# Mutating a minibinder against a DUF86 domain-containing protein

The target is a bacterial DUF86 domain-containing protein.

Target sequence: MPRDFKEYLVDILQTARSIQNFVSDMTYDDFIADEKTVFAVIQGFEIIGEAAKNIPKDITDIYPEIDWSAMSKMRDLLIHHYFGIQHSIIWETIKKRIPLLIEKLPEILKDYGSE

Starting binder sequence: SEAEAATAYLAKKLDDEEGWNLFLDGKLVLQKEGKAGIEKIRALKKALVDHYDDPEIKKAARIVFDDLIKRAKQ

Here is the predicted structure of the unmutated complex.
């Protein structure tokens, strides 16, 4: 029996909310200077990307407004600590893509939950 | 560096899924394939450049992807 995909959606949502909270009052310069927050955000994106890989295709096809593949790709880029430029990529992902997850995932969870 | 500045510029300007995924794919090909991926990186460069009309985005895309190719040869 495969794991309930809703558990992965909850993981993504909770982690996205944590990331947004971590950086809520920061500028980009604040972010890159705060090593603890950068580390926490990177781990958050790793969690999000791994969970996204476990969402069934028939679910991801229904909700194309979420870029599921980009979440997986972001995780793959971050696990090797490949380049220092990751900070600017990480920051723009936070600013442009995390709010969408927080907005849309509760709607998806409601569609598949009784409550 | 010029490549770092161009990367930050692209990250800020790439608002659509197709462009964003092409950008990430270039970096992933370098990471996973290295030198063997050079022709794929060239194809991704062309696709990303052709995807946009804005000459500043085209310029930044060329800078970023030429740097990826340079690094792949090392």
């Amino acid at each position: 029996m495969p794991r309930d995909f809703k558990e992965y959606l909850v993981d993504i949502l909770q982690t996205a909310r944590s990331i947004q909270n971590f950086v809520s009052d920061m500028t980009y310069d604040d972010f890159i200077a705060d090593e603890k927050t950068v580390f926490a955000v990177i781990q958050g994106f790793e969690i999000i990307g791994e969970a996204a890989k476990n969402i069934p295709k028939d679910i991801t096809d229904i909700y194309p407004e979420i870029d599921w593949s980009a979440m997986s790709k972001m995780r793959d880029l971050l696990i090797h600590h490949y380049f220092g430029i990751q900070h600017s990529i990480i920051w723009e992902t936070i600013k442009k893509r995390i709010p969408l997850l927080i907005e849309k995932l509760p709607e998806i969870l409601k569609d598949y939950g009784s409550e | 560096s010029e490549a770092e500045a161009a990367t930050a510029y692209l990250a800020k300007k790439l608002d659509d899924e197709e462009g964003w995924n092409l950008f990430l794919d270039g970096k992933l090909v370098l990471q996973k394939e290295g030198k063997a991926g050079i022709e794929k990186i060239r194809a991704l460069k062309k696709a990303l450049v052709d995807h946009y009309d804005d000459p500043e985005i085209k310029k930044a895309a060329r800078i970023v992807f030429d740097d990826l190719i340079k690094r792949a040869k090392q």

All structures and outcomes here come from computer prediction, with no experiment to confirm them.

## Q31Y

Is the Q31Y mutant predicted to bind less well than its parent sequence, the starting binder?

Prediction: Yes, far less well. Binder Q31, in helix 2, hydrogen bonds to the backbone of target D76 and rests against target H80. With tyrosine, no reliable complex emerges. A rigid ring may fit poorly where a slim, flexible side chain reaches the target backbone.

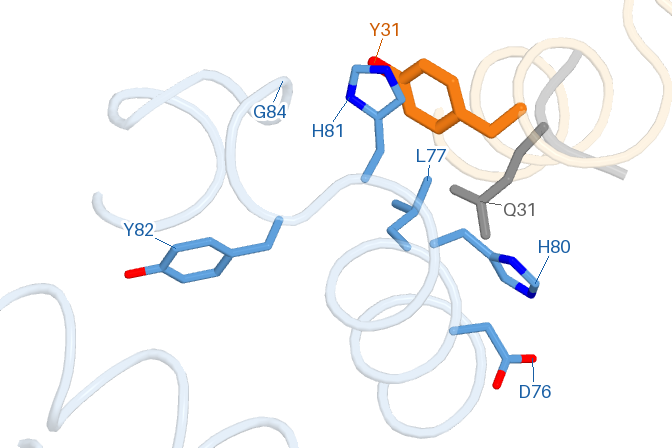
Q31Y near target D76, L77 and H80, with the old side chain gray, the new one orange and target residues blue. Dashes in these pictures mark polar contacts in a single prediction; the description keeps to bonds found in a majority of the models.

## K27V+K32Y

Imagine a binder that differs from the parent sequence only by K27V+K32Y. How would its modelled affinity compare?

Prediction: Roughly unchanged, so the parent sequence stays. In helix 2, binder position 27 shifts from target I89 to L77, which binder L24 stops touching. Binder position 32 trades a salt bridge with target D76 for a hydrogen bond to its backbone and contact with target H80. Gains and losses may cancel.

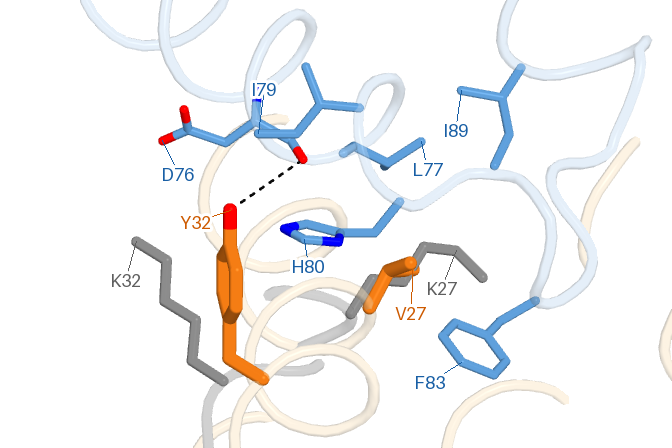
K27V+K32Y with target D76, L77, H80 and I89.

## D25S

If we swap in D25S, does the predicted hold on the target change?

Prediction: Yes, it loosens. Binder D25, in helix 2, forms a salt bridge with target K73, and the mutant's placement is uncertain. Short, neutral serine cannot supply that charge pairing, which probably explains the loss.

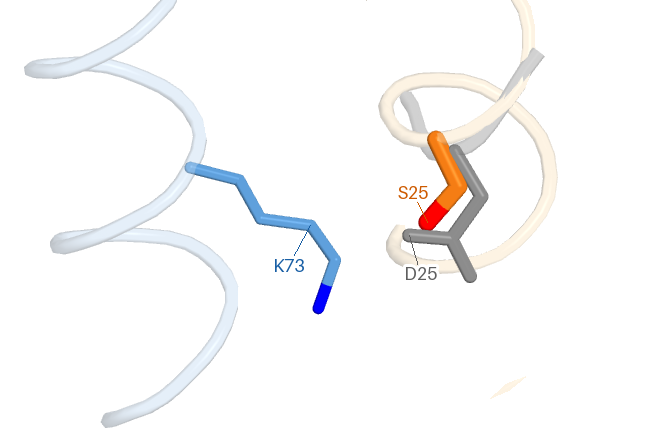
D25S beside target K73.

## F23H

Is the F23H mutant expected to bind less well than the parent sequence?

Prediction: Yes, much less well. Binder F23, in helix 2, lies against target I89, while the mutant has no dependable bound arrangement. Histidine is also aromatic, but its smaller, more polar ring is likely a poor partner for isoleucine.

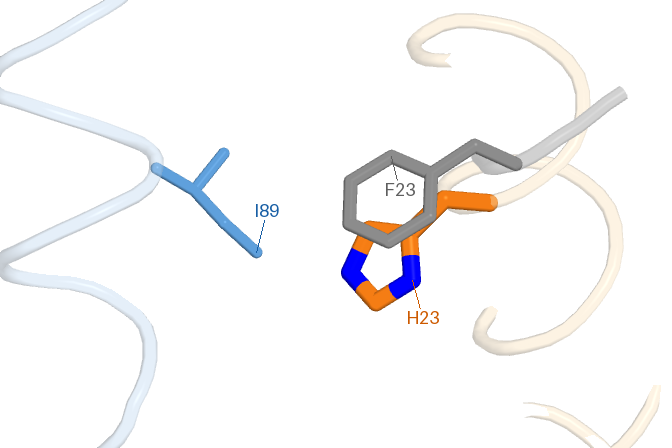
F23H beside target I89, with the mutant laid onto the earlier design's pose.

## E4P+L30V

Suppose the only changes are E4P+L30V. How would the computed affinity compare?

Prediction: Far lower. Binder E4, in helix 1, touches target I85, whereas binder L30, in helix 2, has no steady target contact. The mutant cannot be placed reliably. Proline may disturb helix 1, and valine suits helices less than leucine, so either could be responsible.

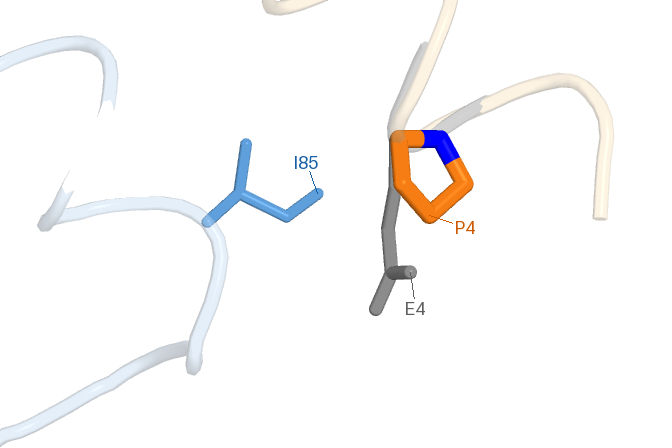
E4P beside target I85, overlaid on the earlier design's pose.

## A8P+D25F

With A8P+D25F swapped in, is the binder expected to hold on any differently?

Prediction: Yes, it loses much of its hold. Binder A8 only grazes target S88, binder D25 pairs with target K73, and the mutant yields no trustworthy complex. Phenylalanine removes the charge, as serine does, and proline within helix 1 probably adds damage, though the effects are not separated.

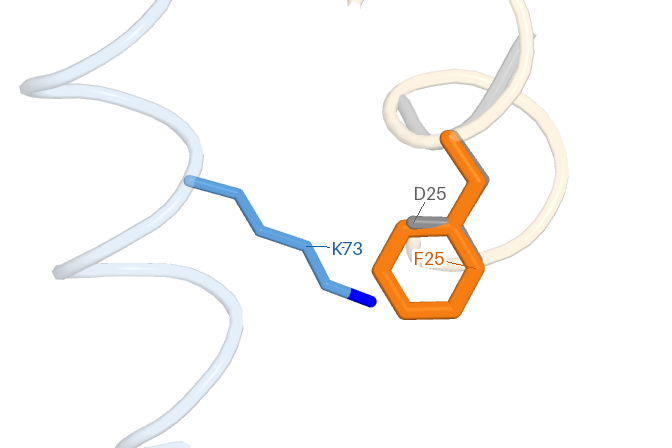
D25F beside target K73, overlaid on the earlier design's pose.

## L14I+L24M

Is the L14I+L24M mutant predicted to bind less well than the parent sequence?

Prediction: Yes, far less well. Binder L14, in a loop, just brushes target K96 and R97, while binder L24, in helix 2, nestles among target A70, K73 and L77. The mutant's contacts are uncertain. Both mutations stay hydrophobic, which suggests that shape matters, perhaps most at the closely packed position 24.

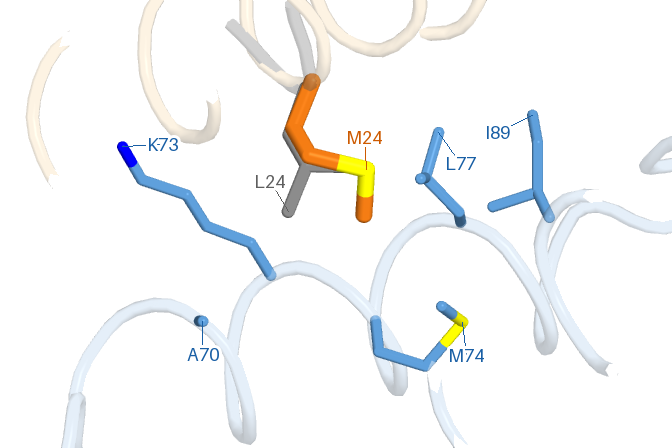
L24M among target A70, K73, M74 and L77.

## N21Q

Imagine changing the parent sequence by N21Q alone. How would its modelled affinity compare?

Prediction: Much lower. Binder N21, in helix 2, hydrogen bonds to target D67, S69 and K73, and the mutant finds no convincing placement. Glutamine carries the same amide one carbon farther out, probably too far for this network.

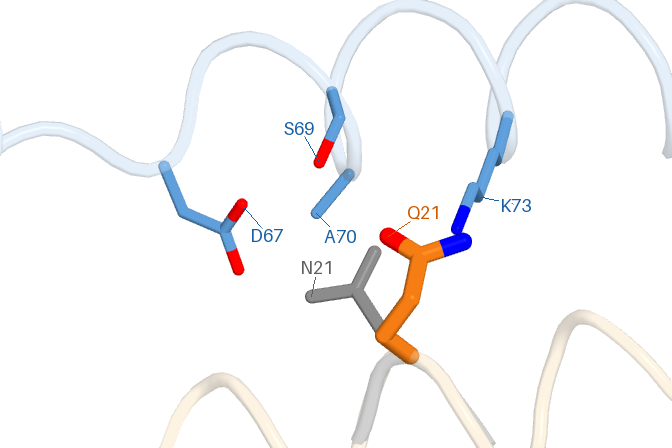
N21Q with target D67, S69 and K73, overlaid on the earlier design's pose.

## W20D

If we introduce W20D, does the predicted grip change?

Prediction: Yes, it weakens sharply. Binder W20, in helix 2, presses against target I89 and R97, and how the mutant would sit is unclear. Tryptophan offers a broad surface suited to both isoleucine and arginine, which a small, charged aspartate presumably cannot replace.

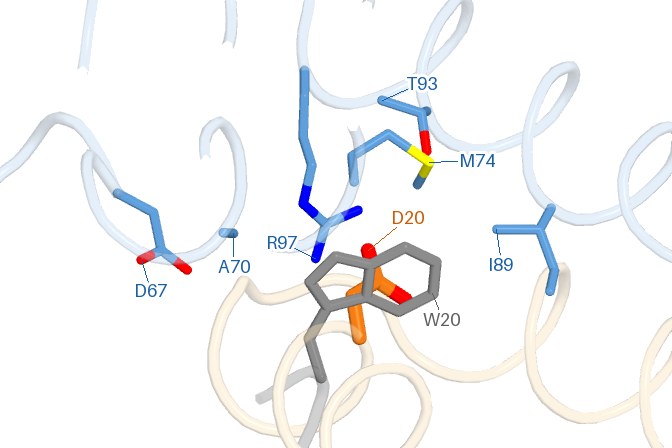
W20D with target I89, T93 and R97, overlaid on the earlier design's pose.

## E17N

Is the E17N mutant expected to bind less well than the parent sequence?

Prediction: No, it binds far better and becomes the parent sequence. Binder E17, in helix 2, puts a negative charge against negative target D67. Neutral N17 keeps that contact and adds a hydrogen bond to target R97, while binder Q31 loses touch with target H80. Relief of repulsion is a likely cause, perhaps helped by the new bond.

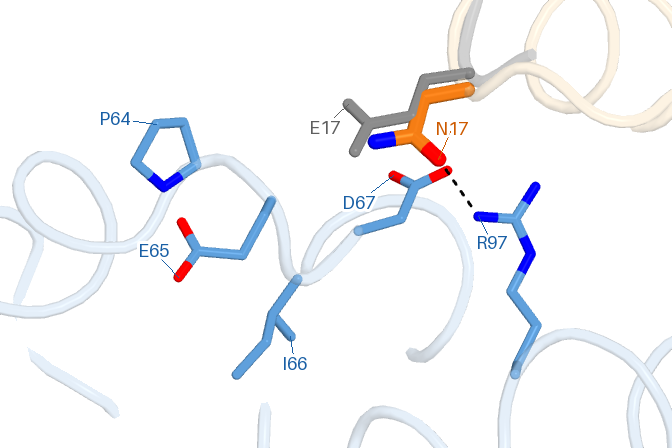
E17N with target E65, D67 and R97.

## N17L+K27F

Picture the new parent sequence with N17L+K27F. How would its computed affinity compare?

Prediction: About the same, and neither mutation is kept. Binder L17 still touches target D67 but loses the bond to R97, and binder F27 meets target I89 as lysine does. Among other shifts, binder A11 leaves target I89, and binder Q31 moves its hydrogen bond from the backbone of target D76 to that of L77. Avoiding negative charge at 17 may matter more than bonding to target R97, unless F27 masks a loss.

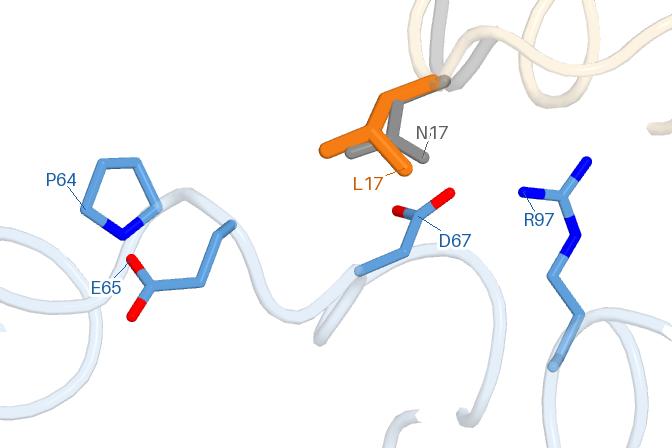
N17L with target E65, D67 and R97.

## E4Y+L28I

If we swap in E4Y+L28I, is the binder predicted to hold on differently?

Prediction: Yes, far more weakly. In this parent sequence, binder E4 makes a backbone hydrogen bond to target Q86, and binder L28, in helix 2, fits against target K73, D76 and L77. The mutant gives no reliable structure for the complex. Isoleucine's branching near the backbone may spoil that fit, but tyrosine could also contribute.

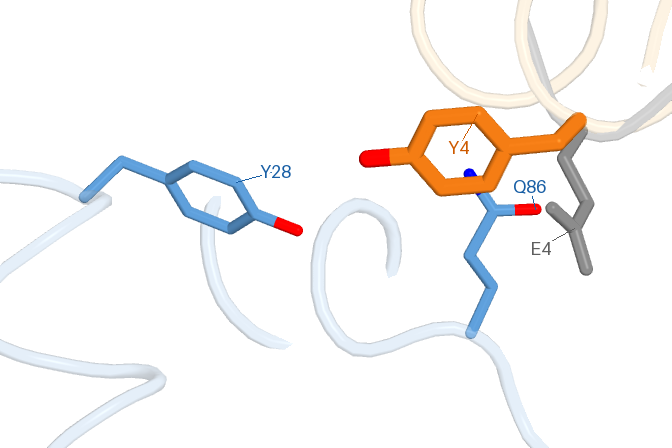
E4Y with target Y28 and Q86, overlaid on the earlier design's pose.

## K12Y+K27M

Is the K12Y+K27M mutant predicted to bind less well than the parent sequence?

Prediction: No, it binds better, and both mutations join E17N in the parent sequence. Binder Y12, in helix 1, retains lysine's contact with target E92 and backbone hydrogen bond to target K96. Binder M27 reaches target L77 as well as I89. Binder E4 and Q31 gain packing against target Q86 and H80 respectively, while binder L14 loses a backbone bond to target K96. Methionine spanning hydrophobic neighbors is a plausible benefit, but neither mutation is tested alone.

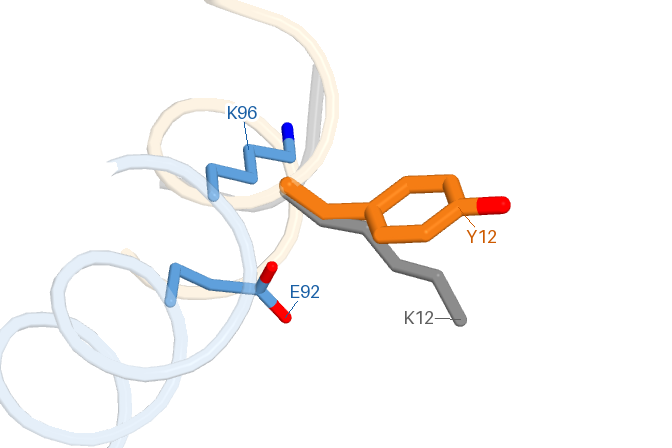
K12Y with target E92 and K96.

## Q31K+H51R

Imagine adding only Q31K+H51R. How would the modelled affinity compare?

Prediction: Comparable, so the parent sequence stays. Binder Q31 bonds to the backbone of target L77 and touches L77 and H80. Binder K31 bonds to the backbone of target D76, L77 and I79 and touches Y82. Binder position 51, in helix 3, has no steady contact either way. Flexible lysine seems able to stand in for glutamine where tyrosine cannot, though its extra bonds bring no evident gain.

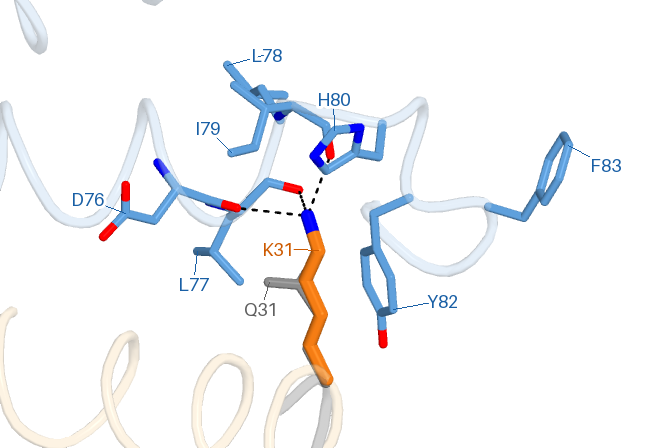
Q31K with target D76, L77, I79 and Y82.

## L28K+R71V

With L28K+R71V in place, does the expected hold change?

Prediction: Yes, it drops steeply. Binder L28 sits against target K73, D76 and L77, while binder R71, in helix 4, has no steady contact in this parent sequence. The mutant's position is unresolved. Position 28 is the likelier cause, since lysine replaces a hydrophobic side chain with a positive charge beside target K73.

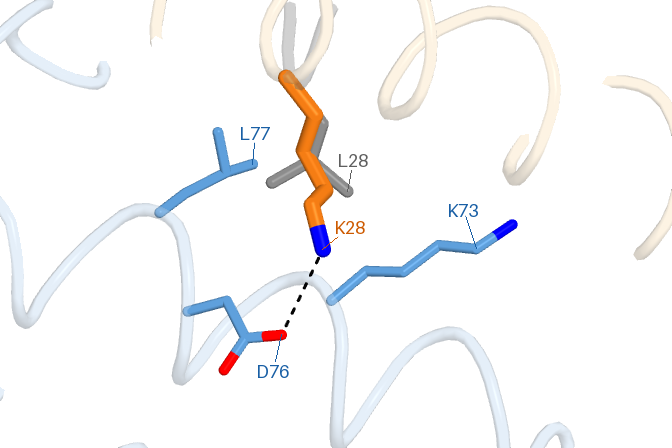
L28K with target K73, D76 and L77.

## L14F

Is the L14F mutant expected to bind less well than the parent sequence?

Prediction: Yes, less well. Binder L14 only skims target K96 and R97. F14 gains a backbone hydrogen bond to target K96, but neighboring binder D15 loses its salt bridge to that lysine. The bulky ring may shift the loop, trading away the more useful interaction.

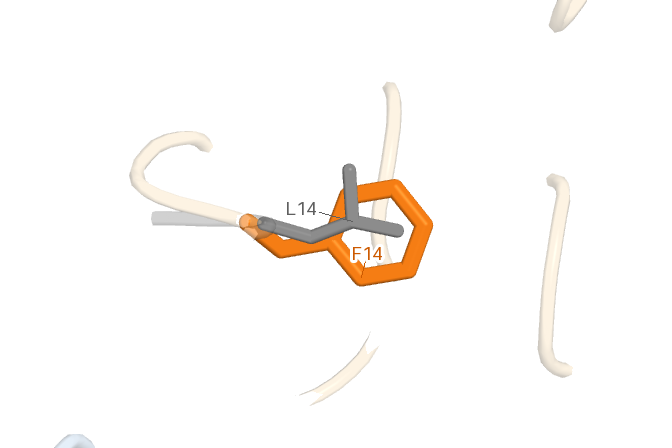
L14F, with no target residue close enough to be drawn.

## E56K

Suppose E56K is the sole difference from the parent sequence. How would the computed affinity compare?

Prediction: Roughly unchanged, and the mutation is not kept. Binder position 56, in helix 4, has no steady target contact with either side chain, which probably explains why reversing its charge matters so little.

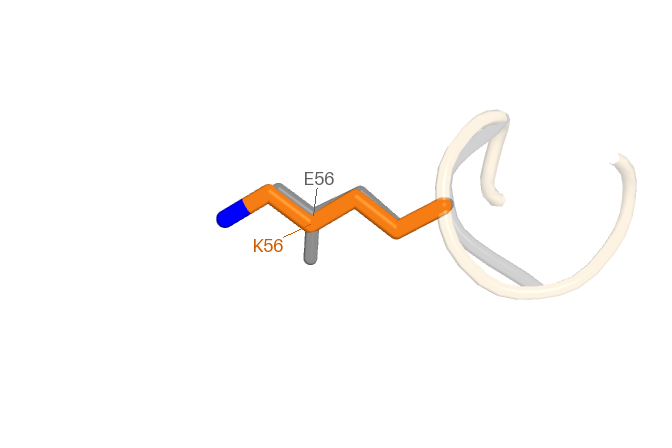
E56K, with no target residue near enough to be shown.

## A11H+Y12N

If we swap in A11H+Y12N, does the predicted hold differ?

Prediction: Yes, it is far weaker. In helix 1, binder H11 keeps alanine's contacts with target I89 and E92, but exchanges a backbone hydrogen bond to target K96 for a bond to the backbone of S88. Binder N12 keeps its backbone bond to target K96 but leaves E92, and binder W20 loses target I89. Crowding at 11, reduced packing at 12, or both may be responsible.

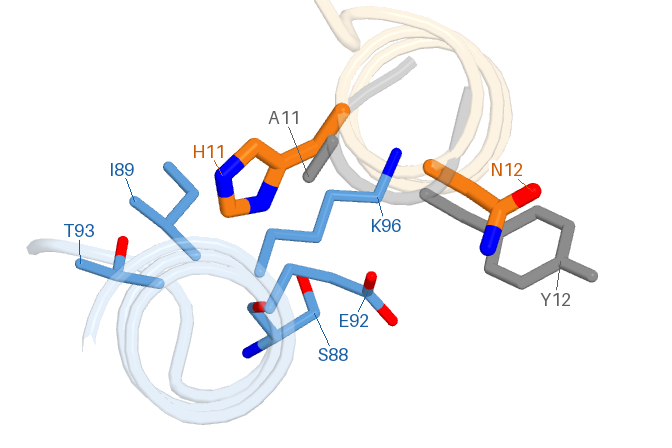
A11H+Y12N with target S88, I89, E92 and K96.

## What this target wants from a binder

The best design is E17N+K12Y+K27M, predicted to bind far better than the start, with a confidently modelled interface.

Final sequence: SEAEAATAYLAYKLDDNEGWNLFLDGMLVLQKEGKAGIEKIRALKKALVDHYDDPEIKKAARIVFDDLIKRAKQ

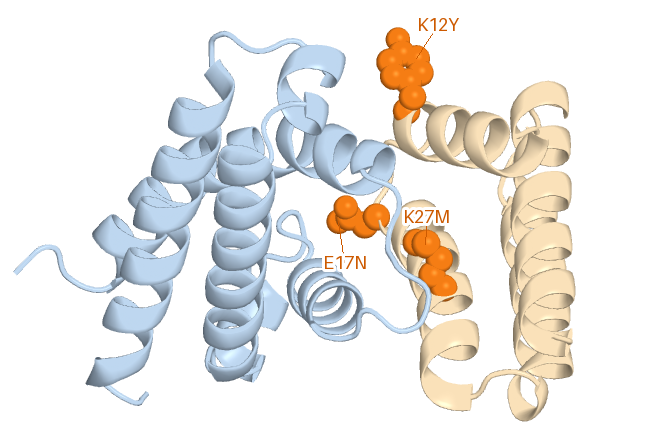
The final complex, with the target pale blue, the binder pale orange and the side chains changed by E17N+K12Y+K27M as orange spheres.

The predictions favor a hydrophobic face on binder helix 2: W20 and F23 against target I89, L24 and L28 around target K73 and L77, and M27 between target L77 and I89. Position 27 appears tolerant, whereas every mutant altering either leucine fares badly, though always alongside another mutation.

Around that face, they favor a neutral binder residue at 17 beside target D67, the short amide of binder N21, and acidic binder D15 and D25 opposite target K96 and K73. Binder position 31 seems to suit a flexible hydrogen bond donor, and helix 1 does best with small A11 next to Y12.

They argue against negative charge at binder position 17, polar replacements at 20 and 23, a bulky ring at 14 or 31 and, less certainly, proline in helix 1. A new hydrogen bond alone does not promise better predicted binding, particularly when an existing salt bridge or hydrophobic contact is lost in exchange.